Q: The target is a DUF1877 domain-containing protein from Actinomycetes.

Target sequence: MGVFHDYFRAPDAATAIAWAVGPGGDWREPSDTGLDDHGADWFEAKGLDVHLVVGQLVAFAEGVPFQVRRGEGPRLVWPDQEAWPYGEERPGQESPWESGLLVETMPEQWVATLAAVTDDHVPMLAAQWMEIPEVTFTDFTDAKSAVEQFRALARRTQAHGHNVFVRTIV

Starting nanobody: QVQLQESGGGLVQPGGSLRLSCAASGSIYLILLMGWYRQAPGKQRELVAAIRSSGSTKYADSVKGRFTISRDNAKNTVYLQMNSLKPEDTAVYYCTAKLLEDLRTYWGQGTQVTVSS

Modelled complex:
Amino acid sequence: MGVFHDYFRAPDAATAIAWAVGPGGDWREPSDTGLDDHGADWFEAKGLDVHLVVGQLVAFAEGVPFQVRRGEGPRLVWPDQEAWPYGEERPGQESPWESGLLVETMPEQWVATLAAVTDDHVPMLAAQWMEIPEVTFTDFTDAKSAVEQFRALARRTQAHGHNVFVRTIV
Amino acid sequence: QVQLQESGGGLVQPGGSLRLSCAASGSIYLILLMGWYRQAPGKQRELVAAIRSSGSTKYADSVKGRFTISRDNAKNTVYLQMNSLKPEDTAVYYCTAKLLEDLRTYWGQGTQVTVSS
């Protein structure tokens, strides 16, 4: 999956959608050029998808096995799931489901877990995270820096009373 | 590749209950929709119940009030609780999952449900 993942904090889903997709979720009429134009606090994390890759980091930080995460995982906030057909039908090509974009929110418990990672724990987490088959880091320093990036974003998210969102570009 | 495995089928008396389960495995980003179809001999396949990752559900009219669909998103598993079973419910039940990453519907191999005295 050759995808781009943009992690950012925002005060609510409506704002996250406006920043990540476009005003009112209009992916076909982009009036702004992205998260930077809105002054968002964000970073790009190639190959670090929220479900499998970040989910395993959170499990390591909690000291639990990762098979299927207990509790609520990331939630899709855009496109609107209620527009998806129940049957075998596929959405039309003009549907937001064919846009190549999606926006998800990270559970608050995951944010809390990442924010609580101590400096002493970072090297162990990076070492564990490097070993999963779903990701390839250039080296240990890159893995450690990524852990620190997620921790820092999580801490700023809590400080502002925000949520963490991820825009995936497929 | 994504694989779906049904379980829980079998033979049951009219008025009885069964619980079907279906686990999706493989490299999965997000399952938008999970559901159950059934096909009785000589009949067309029909949607029985479906559930979105949001929890929204749909049921065929013939099973409303008797069947309950649920899913565990963390386990990529869908369940069908089948109560007050009738001979007309006899069919092969197929699990389905529609994945975000390719927008395709994947099918299990089916599990037989037989309601007979």

A: Every structure and change in binding described here is a computational prediction, not an observation.

Q: Numbering sequentially along each chain, the first step is L100W in the binder's CDR3. What happens?

A: The starting design has no reliable pose, so the leucine's contacts are unknown. The mutation is predicted to be helpful, and this variant becomes the working design. W100 rests against target W97, L101, L102, T168 and V170. Its broad ring probably covers this mostly hydrophobic patch better than leucine can.

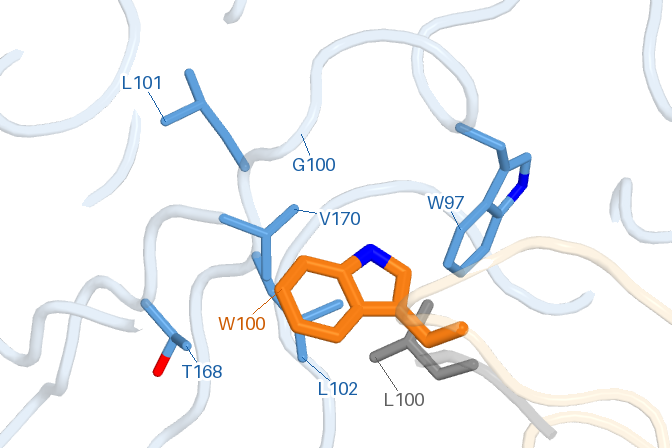
L100W is shown with target W97, L101, L102, T168 and V170, with the old side chain gray, the new one orange and the target's residues blue. Only one of the repeated predictions is pictured each time, with dashes for its possible hydrogen bonds; the description keeps to bonds found in a majority of the models.

Q: What about L30A with L32G, in CDR1?

A: Binder L30 touches target L102, while L32 lies against target W84 and W97. The modelled interface deteriorates sharply, and no dependable pose remains. Lost hydrophobic contact is a likely cause, and glycine may also loosen the loop, but the two effects cannot be separated.

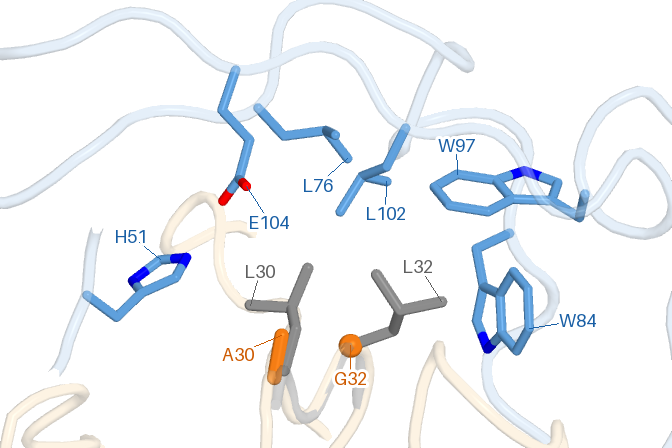
L30A and L32G are laid onto the earlier pose, near target W84, W97 and L102.

Q: How do R52V and S56W fare in CDR2?

A: Binder R52 forms a salt bridge with target E82, contacts Q81, and hydrogen-bonds to Y86 and the backbone of Q81, E82 and W84. Binder S56 hydrogen-bonds to target E82. The pair is disfavored by the calculation, and the binder cannot be placed with confidence. Valine cannot replace arginine's polar contacts, and tryptophan may be too bulky at 56.

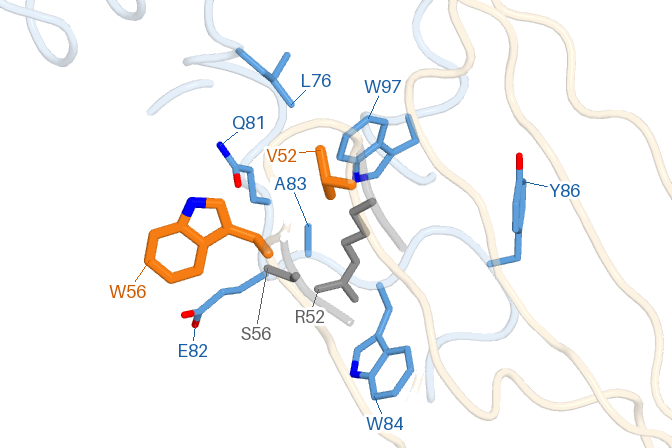
R52V and S56W appear beside target Q81, E82, W84 and Y86.

Q: And L32I together with S56R?

A: These replace the leucine on target W84 and W97 and the serine bonded to target E82. The variant is far inferior by the score, and its pose is uncertain. The contacts do not explain this, since isoleucine is a mild change and arginine could in principle pair with glutamate.

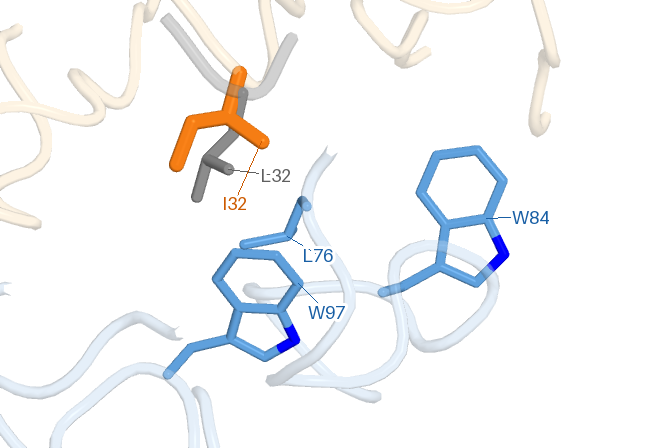
L32I is shown with target L76, W84 and W97.

Q: What comes of R52F with T57Y?

A: Binder R52 holds its polar network around target E82, and the backbone of T57, also in CDR2, hydrogen-bonds to target Y86. This step is predicted to be harmful. No convincing pose emerges, plausibly because phenylalanine lacks arginine's charge and hydrogen-bond donors, though the new tyrosine may contribute.

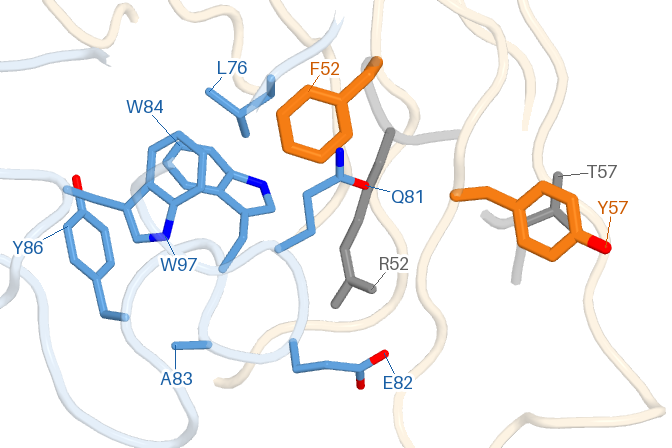
R52F and T57Y are drawn near target Q81, E82, W84 and Y86.

Q: Suppose S56W is paired with L103Q?

A: Binder S56 bonds to target E82, and L103 in CDR3 sits against target W84, R90 and E98. The calculation strongly disfavors the pair and finds no trustworthy pose. Glutamine may suit the target's tryptophan less well than leucine does, but S56W could also be responsible.

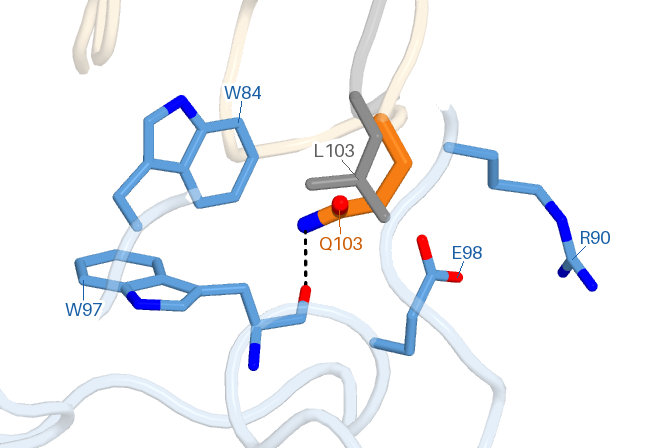
L103Q appears among target W84, R90, W97 and E98.

Q: What does Y29N do on its own?

A: Binder Y29, in CDR1, contacts target H5, D49, H51, L102 and E104, and hydrogen-bonds to E104 and T168. The mutation is predicted to be very harmful, leaving no reliable pose. Asparagine is probably too short to fill the ring's space or reach the hydroxyl's partners.

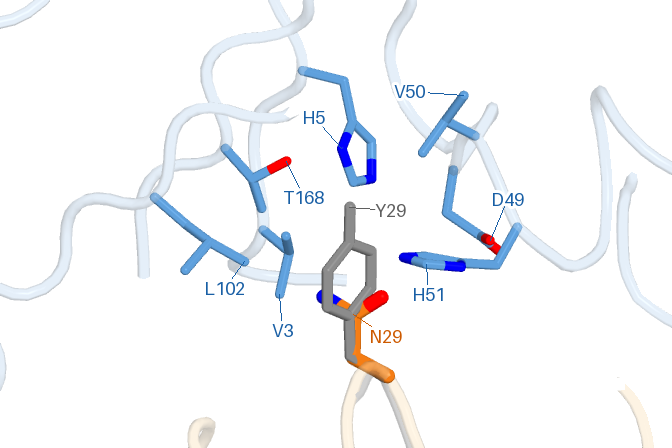
Y29N is laid onto the earlier pose, near target H5, D49, H51, L102 and T168.

Q: How about L30A with L33P?

A: Binder L30 touches target L102, and L33, also in CDR1, leans on target W84 and Y86. The modelled interface deteriorates greatly, so the working design still carries only L100W. The variant's placement is unresolved. Alanine offers less hydrophobic surface, while proline removes a backbone hydrogen-bond donor and may distort the loop.

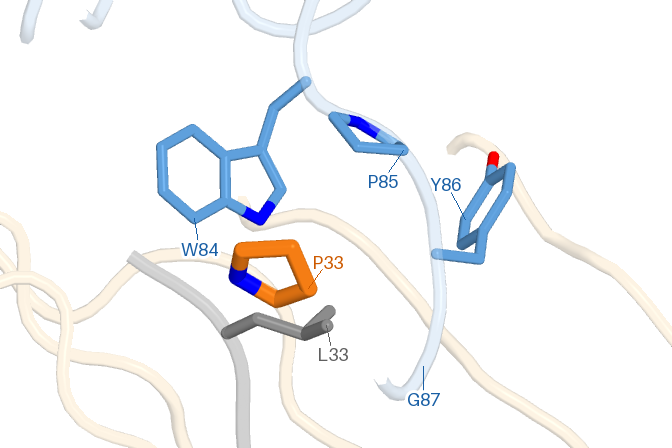
L33P is shown beside target W84, P85, Y86 and G87.

Q: What happens with L32I and L33Q?

A: Both binder leucines touch target W84, with L32 also reaching target W97 and L33 target Y86. The modelled interface improves greatly, and both mutations join the working design. I32 keeps both tryptophan contacts, while Q33 lies against target Y86 and hydrogen-bonds to its backbone.

Elsewhere, binder K98 gains bonds to the backbone of target P85 and Y86, and L103 reaches target W97. Binder S54 and S56 lose their bonds to target E82, and R52 its bond to that residue's backbone. Glutamine plausibly suits the exposed backbone of the target loop, though neither mutation is tested alone.

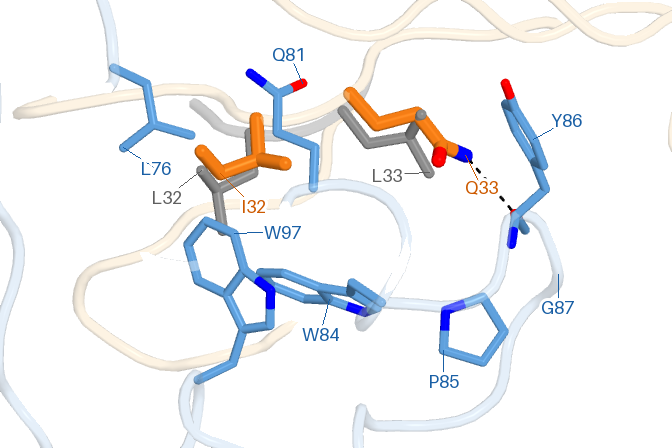
L32I and L33Q are drawn with target W84, P85, Y86, G87 and W97.

Q: What is the effect of R52N?

A: Binder R52 still pairs with target E82 and bonds to Y86 and the backbone of Q81 and W84. The variant is far inferior by the score. N52 touches target Q81 and bonds to Y86, but the salt bridge and backbone bonds vanish. Binder Q33, W100 and L103 also lose contacts. A short, neutral side chain apparently cannot span this site.

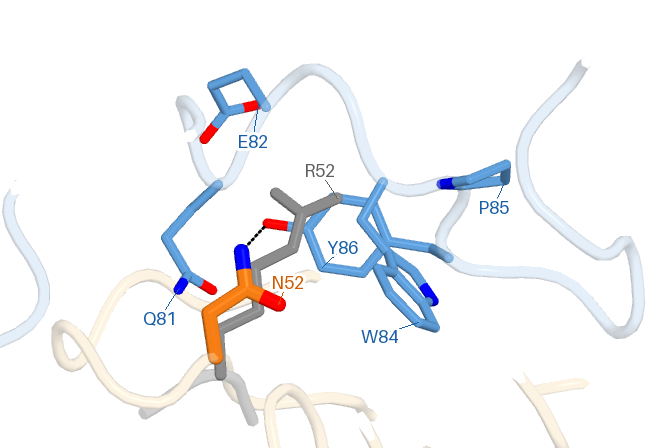
R52N appears with target Q81, E82, W84 and Y86.

Q: And R52M?

A: This replaces the same arginine, with its salt bridge and hydrogen bonds, and is strongly disfavored by the calculation. M52 rests on target Q81 and Y86 without polar bonds. Binder Y37 gains a bond to the backbone of target G87, but Q33 and K98 lose theirs to target Y86. Length alone seems insufficient without arginine's charged tip.

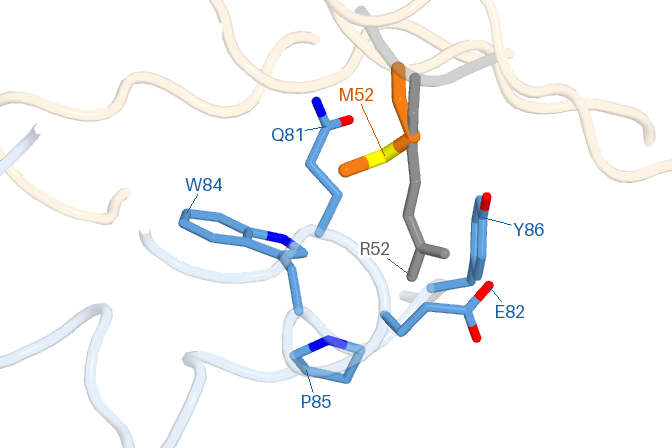
R52M is shown near target Q81, E82, W84 and Y86.

Q: Where do S53E and K98Q lead?

A: Binder S53, in CDR2, bonds to target Q81. K98, in CDR3, touches target W84 and bonds to the backbone of P85, Y86 and G87. The pair is favored by the calculation and enters the working design. E53 keeps the bonds to target Q81, and Q98 bonds to target W84 and the G87 backbone.

Binder Q33 shifts its backbone partners from target Y86 to P85 and G87, the binder's T57 backbone bonds to target Y86, and L103 leaves target W97. The rearranged bonds may fit the loop better, but neither mutation can take sole credit.

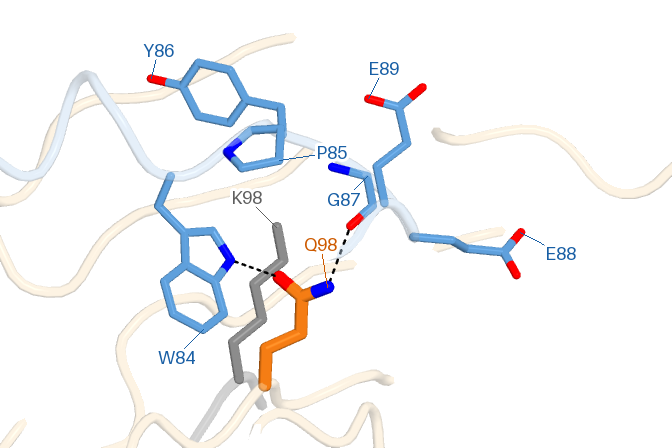
K98Q is drawn beside target W84, P85, Y86 and G87.

Q: What about L99I with L103A, in CDR3?

A: Binder L99 only grazes target W84, whereas L103 lies against target W84, R90 and E98. The step is predicted to be harmful. The backbones of binder I99, D102 and A103 now bond to target R90, and Q98 bonds to the target's E89 backbone. These gains apparently fail to make up for the lost leucine packing.

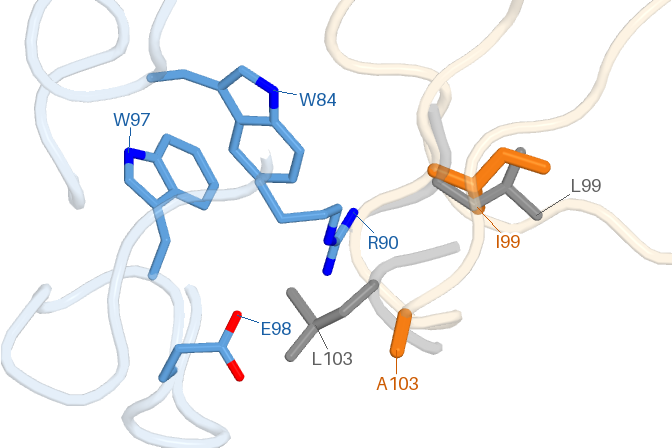
L99I and L103A appear with target W84, R90, W97 and E98.

Q: How does R52I with W100V turn out?

A: Binder R52 holds the site around target E82, and W100 covers the patch around target W97 and L102. The modelled interface deteriorates severely, with no credible pose left. Isoleucine cannot form a salt bridge and valine covers far less surface, so both may contribute.

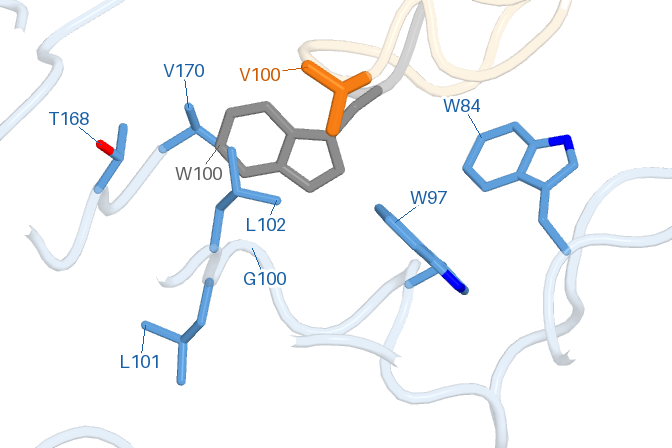
W100V is laid onto the earlier pose, near target W97, L101, L102, T168 and V170.

Q: What follows from R52F with S54D?

A: Binder R52 engages target Q81, E82, W84 and Y86, and nearby S54 hydrogen-bonds to target Q81. The variant is far inferior by the score. It adopts a different pose, with F52 on target P133, E134 and V135, and D54 against target K46 and G47. Removing a positive charge and adding a negative one near target E82 may make the original site unattractive.

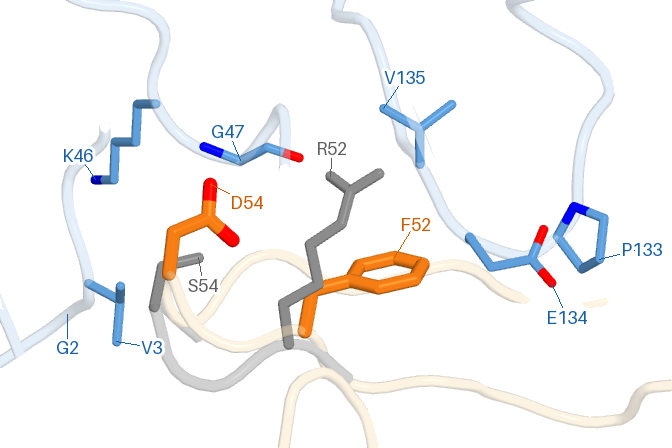
R52F and S54D are shown with the old binder laid onto the new pose, near target K46, G47, P133, E134 and V135.

Q: And Y29W with Q98E?

A: Binder Y29 contacts target H5, D49, H51, L102 and T168, bonding to E104 and T168. Binder Q98 bonds to target W84 and the G87 backbone. The pair is predicted to be very harmful.

W29 touches target V3, H5, D49 and H51, but loses L102 and the tyrosine's hydrogen bonds. Binder E98 keeps target W84 but loses G87. Binder Q33, S54 and T57 also lose bonds, while S56 and L103 gain them. Either mutation could be the cause, since tryptophan lacks the hydroxyl and glutamate cannot donate a hydrogen bond to a backbone carbonyl.

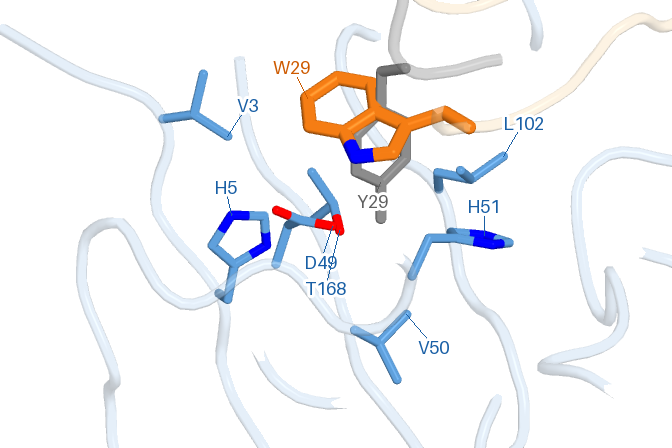
Y29W appears among target V3, H5, D49, H51, L102 and T168.

Q: Which design is best overall?

A: It is the working design with L32I, L33Q, S53E, K98Q and L100W. It is far superior to the start by the score, and its interface is predicted with moderate confidence.

Final sequence: QVQLQESGGGLVQPGGSLRLSCAASGSIYLIIQMGWYRQAPGKQRELVAAIRESGSTKYADSVKGRFTISRDNAKNTVYLQMNSLKPEDTAVYYCTAQLWEDLRTYWGQGTQVTVSS

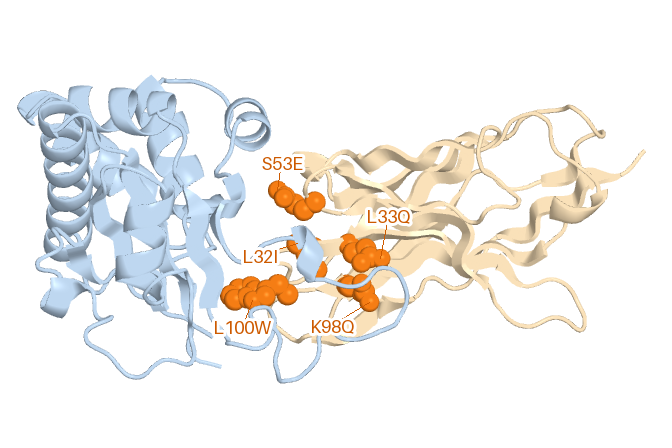
The whole final complex is shown with the target pale blue, the binder pale orange and the side chains that differ from the start as orange spheres.

Q: What does this target want from a binder?

A: The predictions favor tryptophan at binder position 100, on the hydrophobic patch around target W97 and L102, and tyrosine at 29, bonding to target E104 and T168. Aliphatic side chains at 30, 32 and 103 add packing around target L102, W97 and W84, although these positions are only changed in paired mutations.

Along the target loop from Q81 to G87, they favor hydrogen-bonding groups: arginine at 52, which pairs with target E82 and reaches the backbone, and probably glutamines at 33 and 98. Binder E53 and S54 bond to target Q81, while framework Y37, R45 and W107 meet target E88 but remain untested.

The predictions argue against replacing binder R52 or Y29 and, less directly, against shrinking the hydrophobic side chains or placing proline at 33, bulky residues at 56, or acidic ones at 54 or 98.